The site on this ASCH domain-containing protein from Pirellulales poses a mixed chemical problem. Methionine, leucine and aromatic side chains lie among lysines and arginines, so a binder must cover greasy patches while accommodating nearby positive charge and polar backbone groups. All structures and binding effects described here are computed, and none has been measured.

Target sequence: MLLFKKKFLPAIRSGEKTQTIRLWKWRMMRPGQRSYIPGAGYVAILQVEPVALAALTDADAIPDGFATADALRHELSTIYGDKLAAGYQAFRVVFRVTGEAK

Starting binder, a 74-residue minibinder: GKEEYEAYKQLIMEVIDEFEFAKKLLDKDLFKSFKNYLKQQMKNPKFKKYPKEAKDFLKYIVKEIDKIIKKLNQ

Computed backbone of the complex, before any changes:
């Protein structure tokens, strides 16, 4: 499953938000996996790939639901500050809502 | 089965990681949705085949979520 703040759920349900960046010690999800977003429904995981946070562009931030890469990096720093210092790997997770009602 | 064994391991690892993530956010609606999802998973027939330690862990996490929600209501 993937947890999100309530404010992101409408954009996830509409398909406007199709990406999240998660910091993991190792890959927690694989392309082709089915997952669940509480409050939004089932999703297909389409991509899971390592990403350098410093290399994110404003275009990269849009599918995550952020207007700019700086806004996205700020949010990640607020959530993950200690894991960034510990050298955790950032993974770009691309997903699509499957339309299943649950 | 092998698929059931891998499925419970994946669930437990995701719960650990997502619980730490949720604690960074401290969002009450997120915790409520998380709790409801975990309760739904514990009603799944596959849950009855999980090891006792995994079942006890999920029940423990639900109780911890309830404590956090109560604190956020104050």
């Amino acid at each position: 499953m993937l947890l999100f703040k309530k404010k992101f759920l409408p954009a996830i349900r509409s398909g406007e938000k199709t990406q999240t960046i998660r910091l993991w010690k190792w890959r927690m999800m694989r392309p082709g996996q089915r997952s669940y977003i509480p409050g939004a429904g089932y999703v297909a995981i389409l991509q899971v790939e390592p990403v350098a946070l410093a290399a994110l562009t404003d275009a990269d931030a849009i599918p995550d639901g952020f207007a700019t890469a700086d806004a996205l990096r700020h949010e990640l720093s607020t959530i993950y500050g200690d894991k960034l210092a510990a050298g955790y790997q950032a993974f770009r997770v691309v997903f699509r809502v499957t339309g299943e009602a649950k | 089965g092998k698929e059931e064994y891998e499925a419970y391991k994946q669930l437990i690892m995701e719960v650990i990681d997502e619980f730490e993530f949720a604690k960074k956010l401290l969002d009450k609606d997120l915790f409520k949705s998380f709790k409801n999802y975990l309760k739904q998973q514990m009603k799944n027939p596959k849950f009855k085949k999980y090891p006792k330690e995994a079942k006890d862990f999920l029940k423990y996490i639900v109780k911890e979520i309830d404590k956090i929600i109560k604190k956020l209501n104050q």

In the starting model, binder helix 1 runs from target M28 past M1, L3 and R22 to I79 and Y80, while helix 2 lies against target M1, L3, F4, K6, Y36 and P38. Each mutant is built on, and compared with, the current lead, initially this starting binder. Mutations always refer to binder residues.

The Q10->L + E18->F + F21->Y + L25->S mutant is predicted to compromise affinity severely. It yields no reliable bound model, so only the old contacts offer guidance. In helix 1, Q10 and E18 hydrogen-bond to the backbone of target M28 and L3, respectively, and E18 forms a salt bridge with target R22; leucine and phenylalanine side chains can do neither. Serine also offers little to replace the packing of L25 on target K5 and I79. The share due to F21->Y, beside target R22 and Y80, cannot be separated.

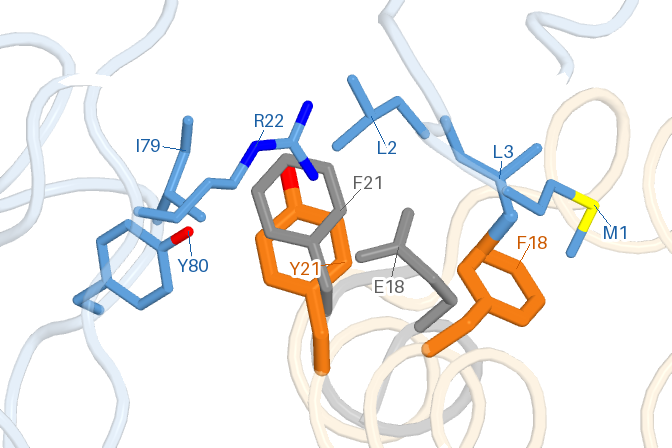
F21->Y and E18->F near target L3, R22 and Y80, with old side chains in gray, new ones in orange and target residues in blue. Here and below, any dashes link polar atoms that lie close in one sampled model; some don't hold up in repeat predictions, and the text doesn't count them.

The E6->K + A7->F + L26->G + D29->E mutant is modelled as a worse binder than the current lead. Positions 6, 7 and 26 have no persistent target contact before or after. In helix 2, D29 rests against target K6, and the longer glutamate loses that contact despite keeping the charge. This may contribute, as may a loop loosened by glycine at 26.

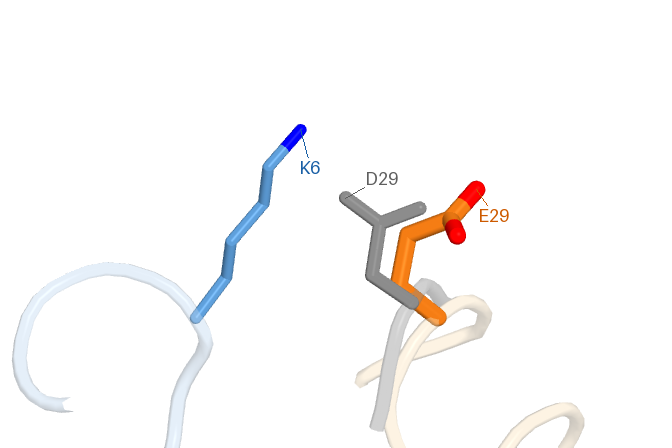
D29->E beside target K6.

The computed annotation for K24->R is affinity-enhancing. Near the end of helix 1, lysine packs on target I79 and pairs with D82. Arginine keeps both interactions, hydrogen-bonds to the I79 backbone and extends its packing to target Y80 and K83. Its broad guanidinium group, rich in hydrogen-bond donors, plausibly gains more than it pays for approaching the like charge of K83. The mutation is carried into the current lead.

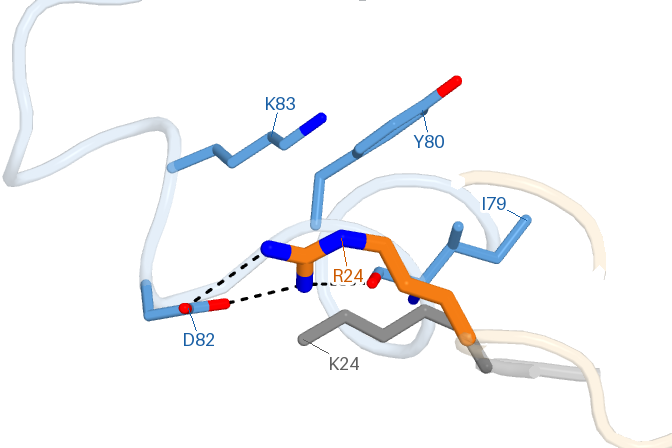
K24->R with target I79, Y80, D82 and K83.

With M13->E + R24->E + L25->N, the current lead is expected to remain by far the better binder. The mutant has no dependable pose. Glutamate at 24 would face target D82 with a like charge, while E13 and N25 put polar groups where methionine covers target M28 and leucine covers target K5 and I79. Both ends of the helix 1 interface may therefore suffer.

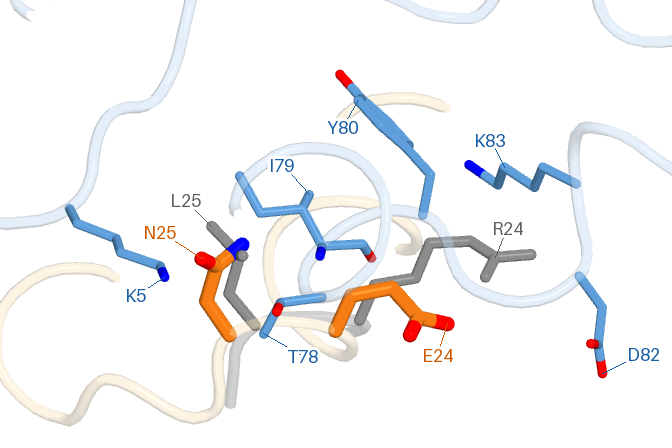
R24->E and L25->N near target K5, I79 and D82.

The binder bearing E14->Y + E18->V + A22->G + F34->Y underperforms the current lead in the prediction. Y14 keeps the hydrogen bond to the target M1 backbone and packs on M1 and M29, but loses the bond to Q33. V18 still touches target M1 and L3, yet gives up the L3 backbone bond and the R22 salt bridge. Y34 loses target L3, which position 22 only grazes as either alanine or glycine. New contacts elsewhere, including binder D29 pairing with target K6, apparently fail to offset these losses.

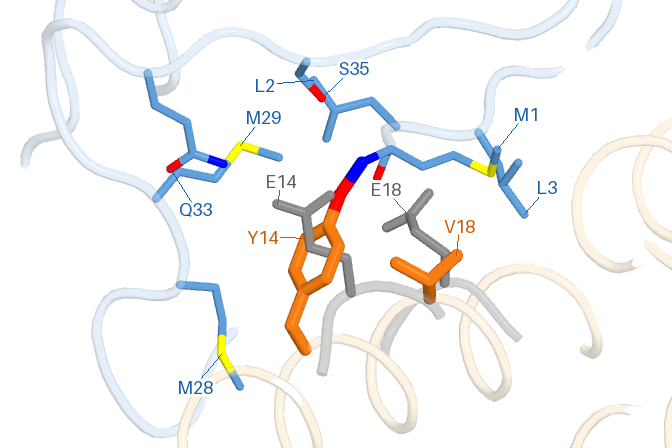
E14->Y and E18->V near target M1, L3, M29 and Q33.

The A22->Y + R24->N + L25->Q + F34->I mutations sharply reduce predicted affinity, and no convincing complex emerges. Tyrosine may be too large for position 22, where alanine just reaches target L3. Asparagine lacks arginine's length and charge, glutamine makes the contact with target I79 more polar, and isoleucine reshapes the helix 2 surface against target M1 and L3. Any of these could be responsible.

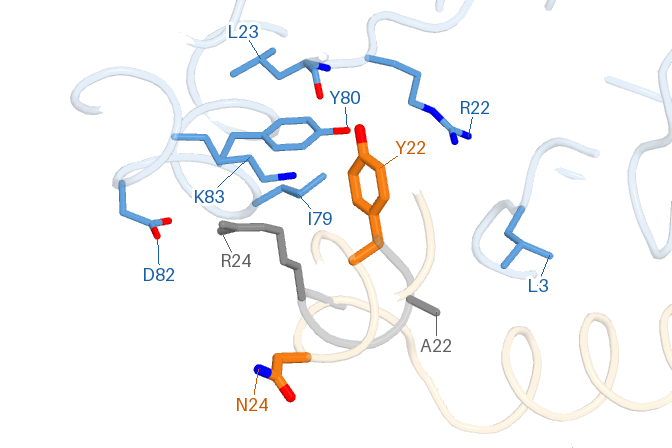
R24->N and A22->Y, laid onto the earlier design's pose, near target L3, I79 and D82.

The D17->F + F21->I + F34->A mutant is computed to be a much worse binder than the current lead. F17 trades a hydrogen bond to target W24 for packing on W24, W26 and Y88, while still touching M28. However, I21 no longer reaches target L3, and A34 no longer reaches M1; binder V15 also loses target M1. Added hydrophobic contact at the edge seems unable to compensate for smaller side chains at the center.

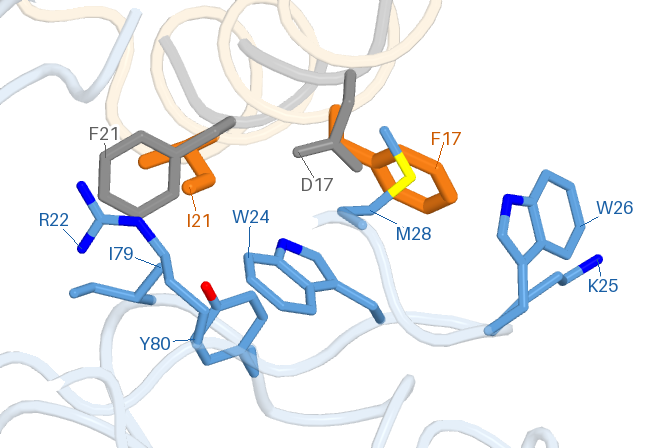
F21->I and D17->F near target R22, W24, W26 and Y80.

For V15->S + A22->L + R24->K, the prediction is strongly affinity-reducing, with no trustworthy pose. Lysine at 24 undoes the earlier gain, but the starting binder docks with that residue, which points to the other mutations as well. Serine removes the nonpolar surface that V15 presents to target M1, and leucine at 22 may crowd target L3.

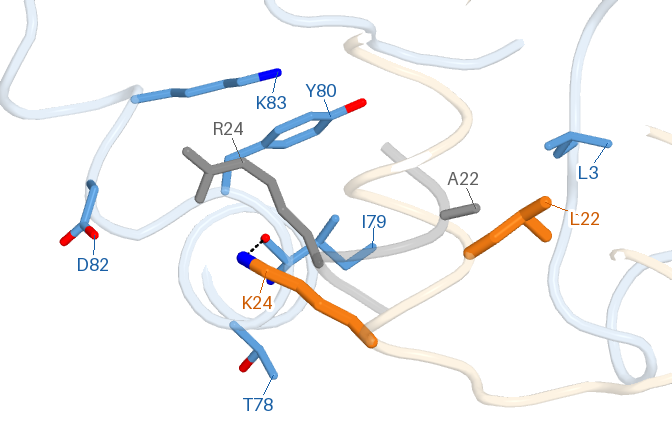
R24->K and A22->L near target L3, I79 and D82.

If V15->L + A22->Y + R24->T is introduced, the current lead is predicted to stay far ahead. The bound arrangement is again uncertain. Position 15, against target M1, remains hydrophobic this time, but position 22 is once more enlarged beside target L3. Threonine is also too short to reproduce arginine's reach toward target Y80 and K83. Crowding at 22 is a plausible common factor, although it is never tested alone.

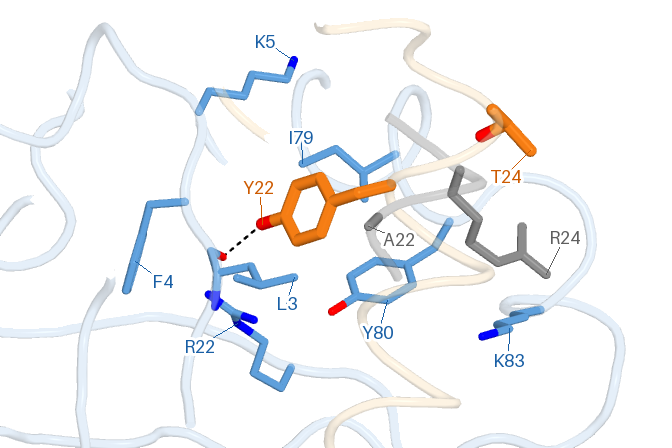
R24->T and A22->Y near target L3, I79 and Y80.

The binder bearing S33->A is expected to perform much like the current lead. Serine and alanine at this helix 2 position both merely brush target P38, so the hydroxyl appears to add little. The mutation is not retained.

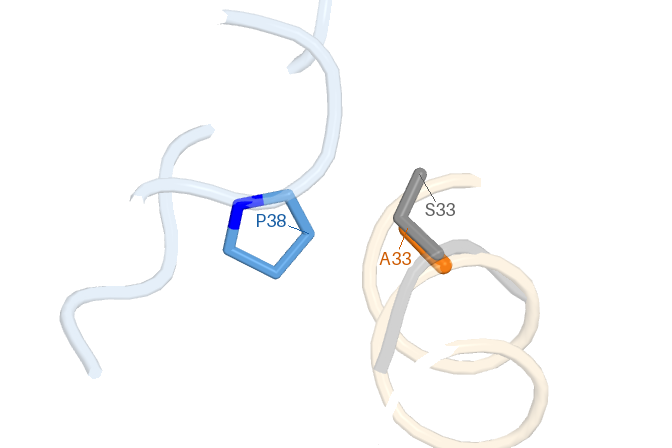
S33->A beside target P38.

The M13->K + D17->S + F21->Y mutations boost predicted affinity. K13 packs on target M28 as methionine does, presumably through its aliphatic stem. S17 also keeps M28 but loses the hydrogen bond to target W24. Y21 holds target R22, I79 and Y80 while releasing L3, and binder R24 loses its salt bridge with target D82. These contacts do not explain the gain, and no single mutation can be credited. The result does suggest that F21->Y is not the main fault in the first mutant. All three enter the current lead.

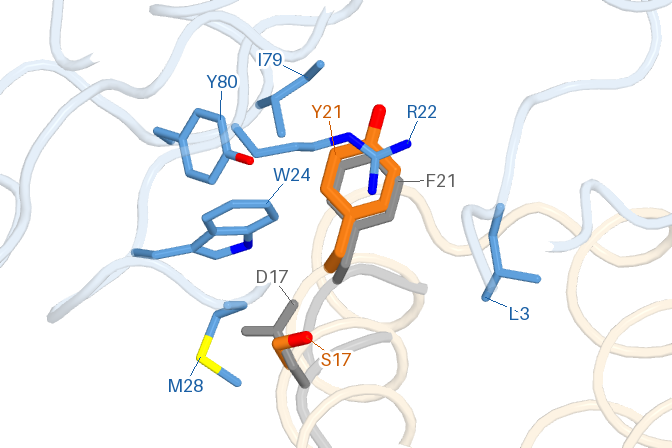
F21->Y and D17->S near target R22, W24, M28 and Y80.

In the computed comparison, the N73->S mutant is about as good a binder as the current lead. This position at the end of helix 4 has no lasting target contact with either side chain, consistent with the neutral result. The current lead keeps asparagine.

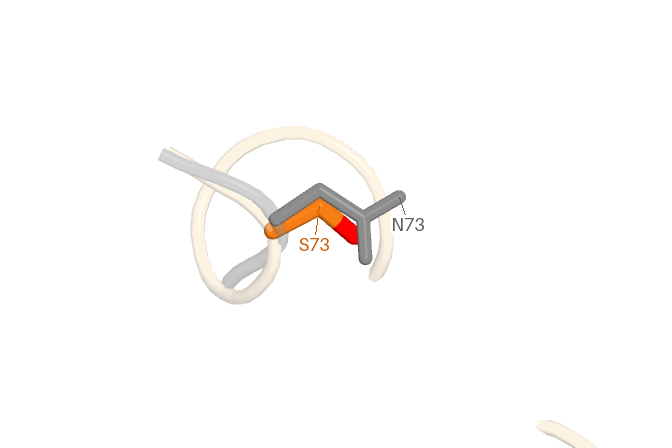
N73->S, with no target residue near enough to be drawn.

The predicted annotation for E6->R + Y8->Q + N44->M + A54->M is affinity-enhancing. Positions 6 and 8 lie in helix 1, 44 in a loop and 54 in helix 4, and none contacts the target steadily before or after. An indirect effect on the binder's fold or charge distribution is possible, but the contacts supply no explanation. The four mutations are carried forward together.

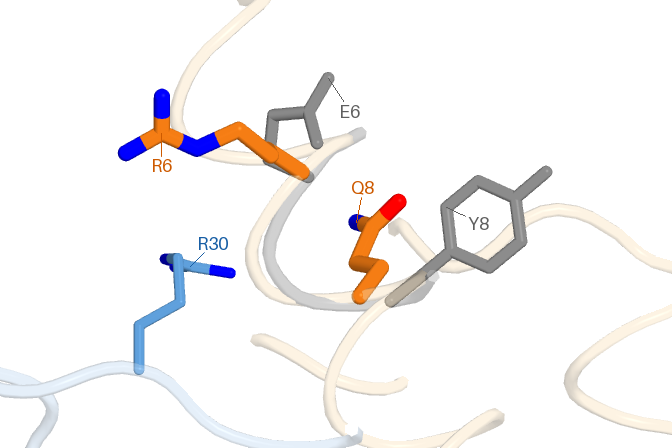
E6->R and Y8->Q with target R30.

Against S17->H + E18->D + R24->P + L25->F, the current lead is modelled as much the better binder. H17 gains a hydrogen bond to target W24 but leaves M28, and F25 keeps the contacts with target K5 and I79. D18 retains its negative charge yet loses both the target R22 salt bridge and the L3 backbone bond, suggesting that glutamate's extra methylene matters. P24 scarcely reaches target I79, loses Y80 and K83, and may distort helix 1.

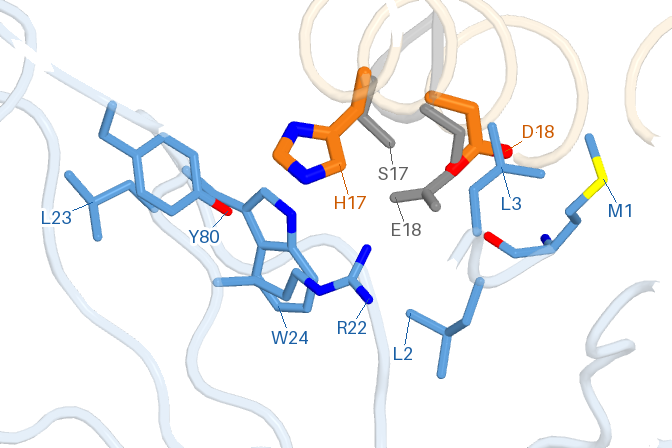
E18->D and S17->H near target L3, R22 and W24.

The binder bearing S17->G + L25->Y + L30->W falls far below the current lead in predicted binding and has no credible pose. L25 lies on target K5 and I79, and L30 of helix 2 lies on target L3, F4 and K5. Large rings at both positions may overfill this region, while glycine removes the side chain touching target M28 and could destabilize helix 1.

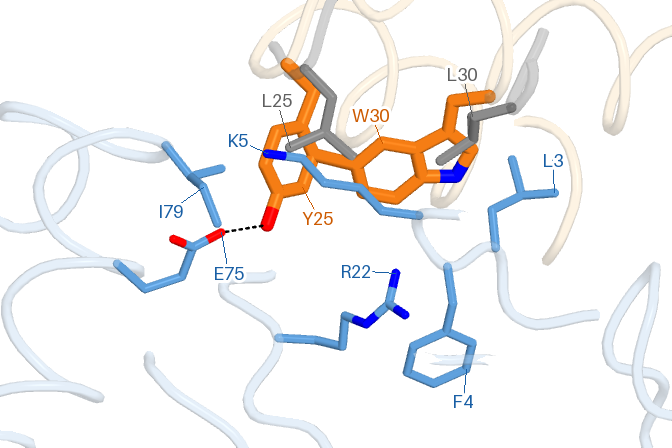
L30->W and L25->Y near target L3, F4, K5 and I79.

The E18->M + Y21->F + R24->V + F34->W mutations are predicted to weaken binding greatly, leaving the complex poorly defined. Phenylalanine at 21 is accommodated in earlier leads, so the other changes are likelier causes. Methionine cannot reproduce the polar bonds of E18 to target L3 and R22, valine lacks the reach to target Y80 and K83, and tryptophan may be too bulky against target M1 and L3.

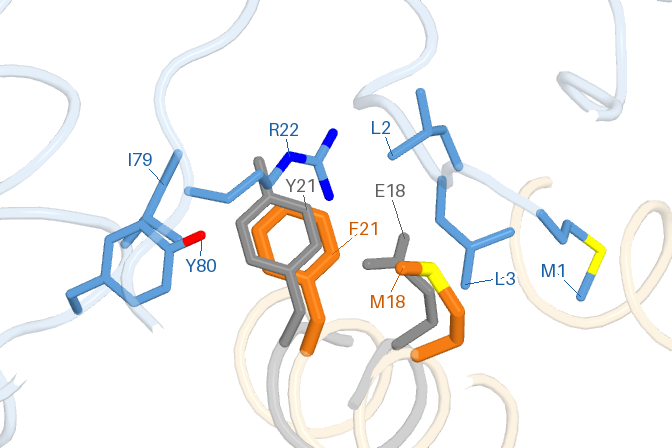
Y21->F and E18->M near target L3, R22 and Y80.

The best design overall carries E6->R + Y8->Q + M13->K + D17->S + F21->Y + K24->R + N44->M + A54->M. Its modelled interface is confident, and it is predicted to bind far better than the starting binder.

Final sequence: GKEEYRAQKQLIKEVISEFEYAKRLLDKDLFKSFKNYLKQQMKMPKFKKYPKEMKDFLKYIVKEIDKIIKKLNQ

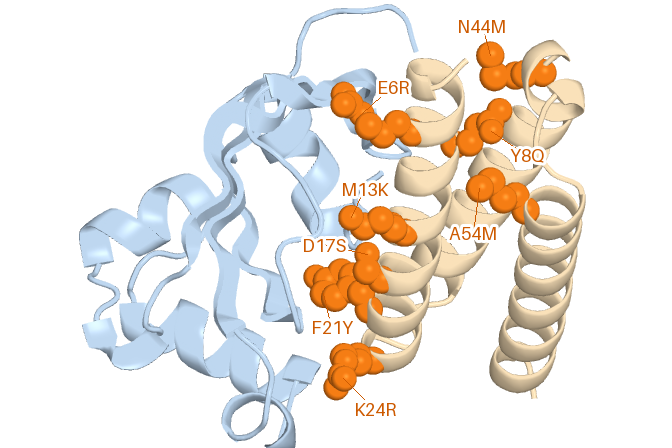
The final complex, with the target in pale blue, the binder in pale orange and side chains that differ from the start as orange spheres.

For this target, the predictions favor polar anchors set within closely fitted hydrophobic packing. Binder E18 bonds to the target L3 backbone and R22, while Q10 and E14 engage the backbone of target M28 and M1. Position 21 suits an aromatic ring against target R22, I79 and Y80, and position 24 suits arginine along target I79, Y80 and K83, the only gain traced to a single mutation. Binder V15, L25, L30, F34 and Y37 supply nonpolar surface across target M1, L3, F4, K5, Y36, P38 and I79. Lysine at 13 and serine at 17 are accommodated beside target M28.

The predictions disfavor shortening or neutralizing E18, enlarging A22, placing short or acidic residues at 24, making L25 polar or aromatic, and resizing L30 or F34. These cautions come from combined mutations, so they mark likely sensitivities rather than established individual effects.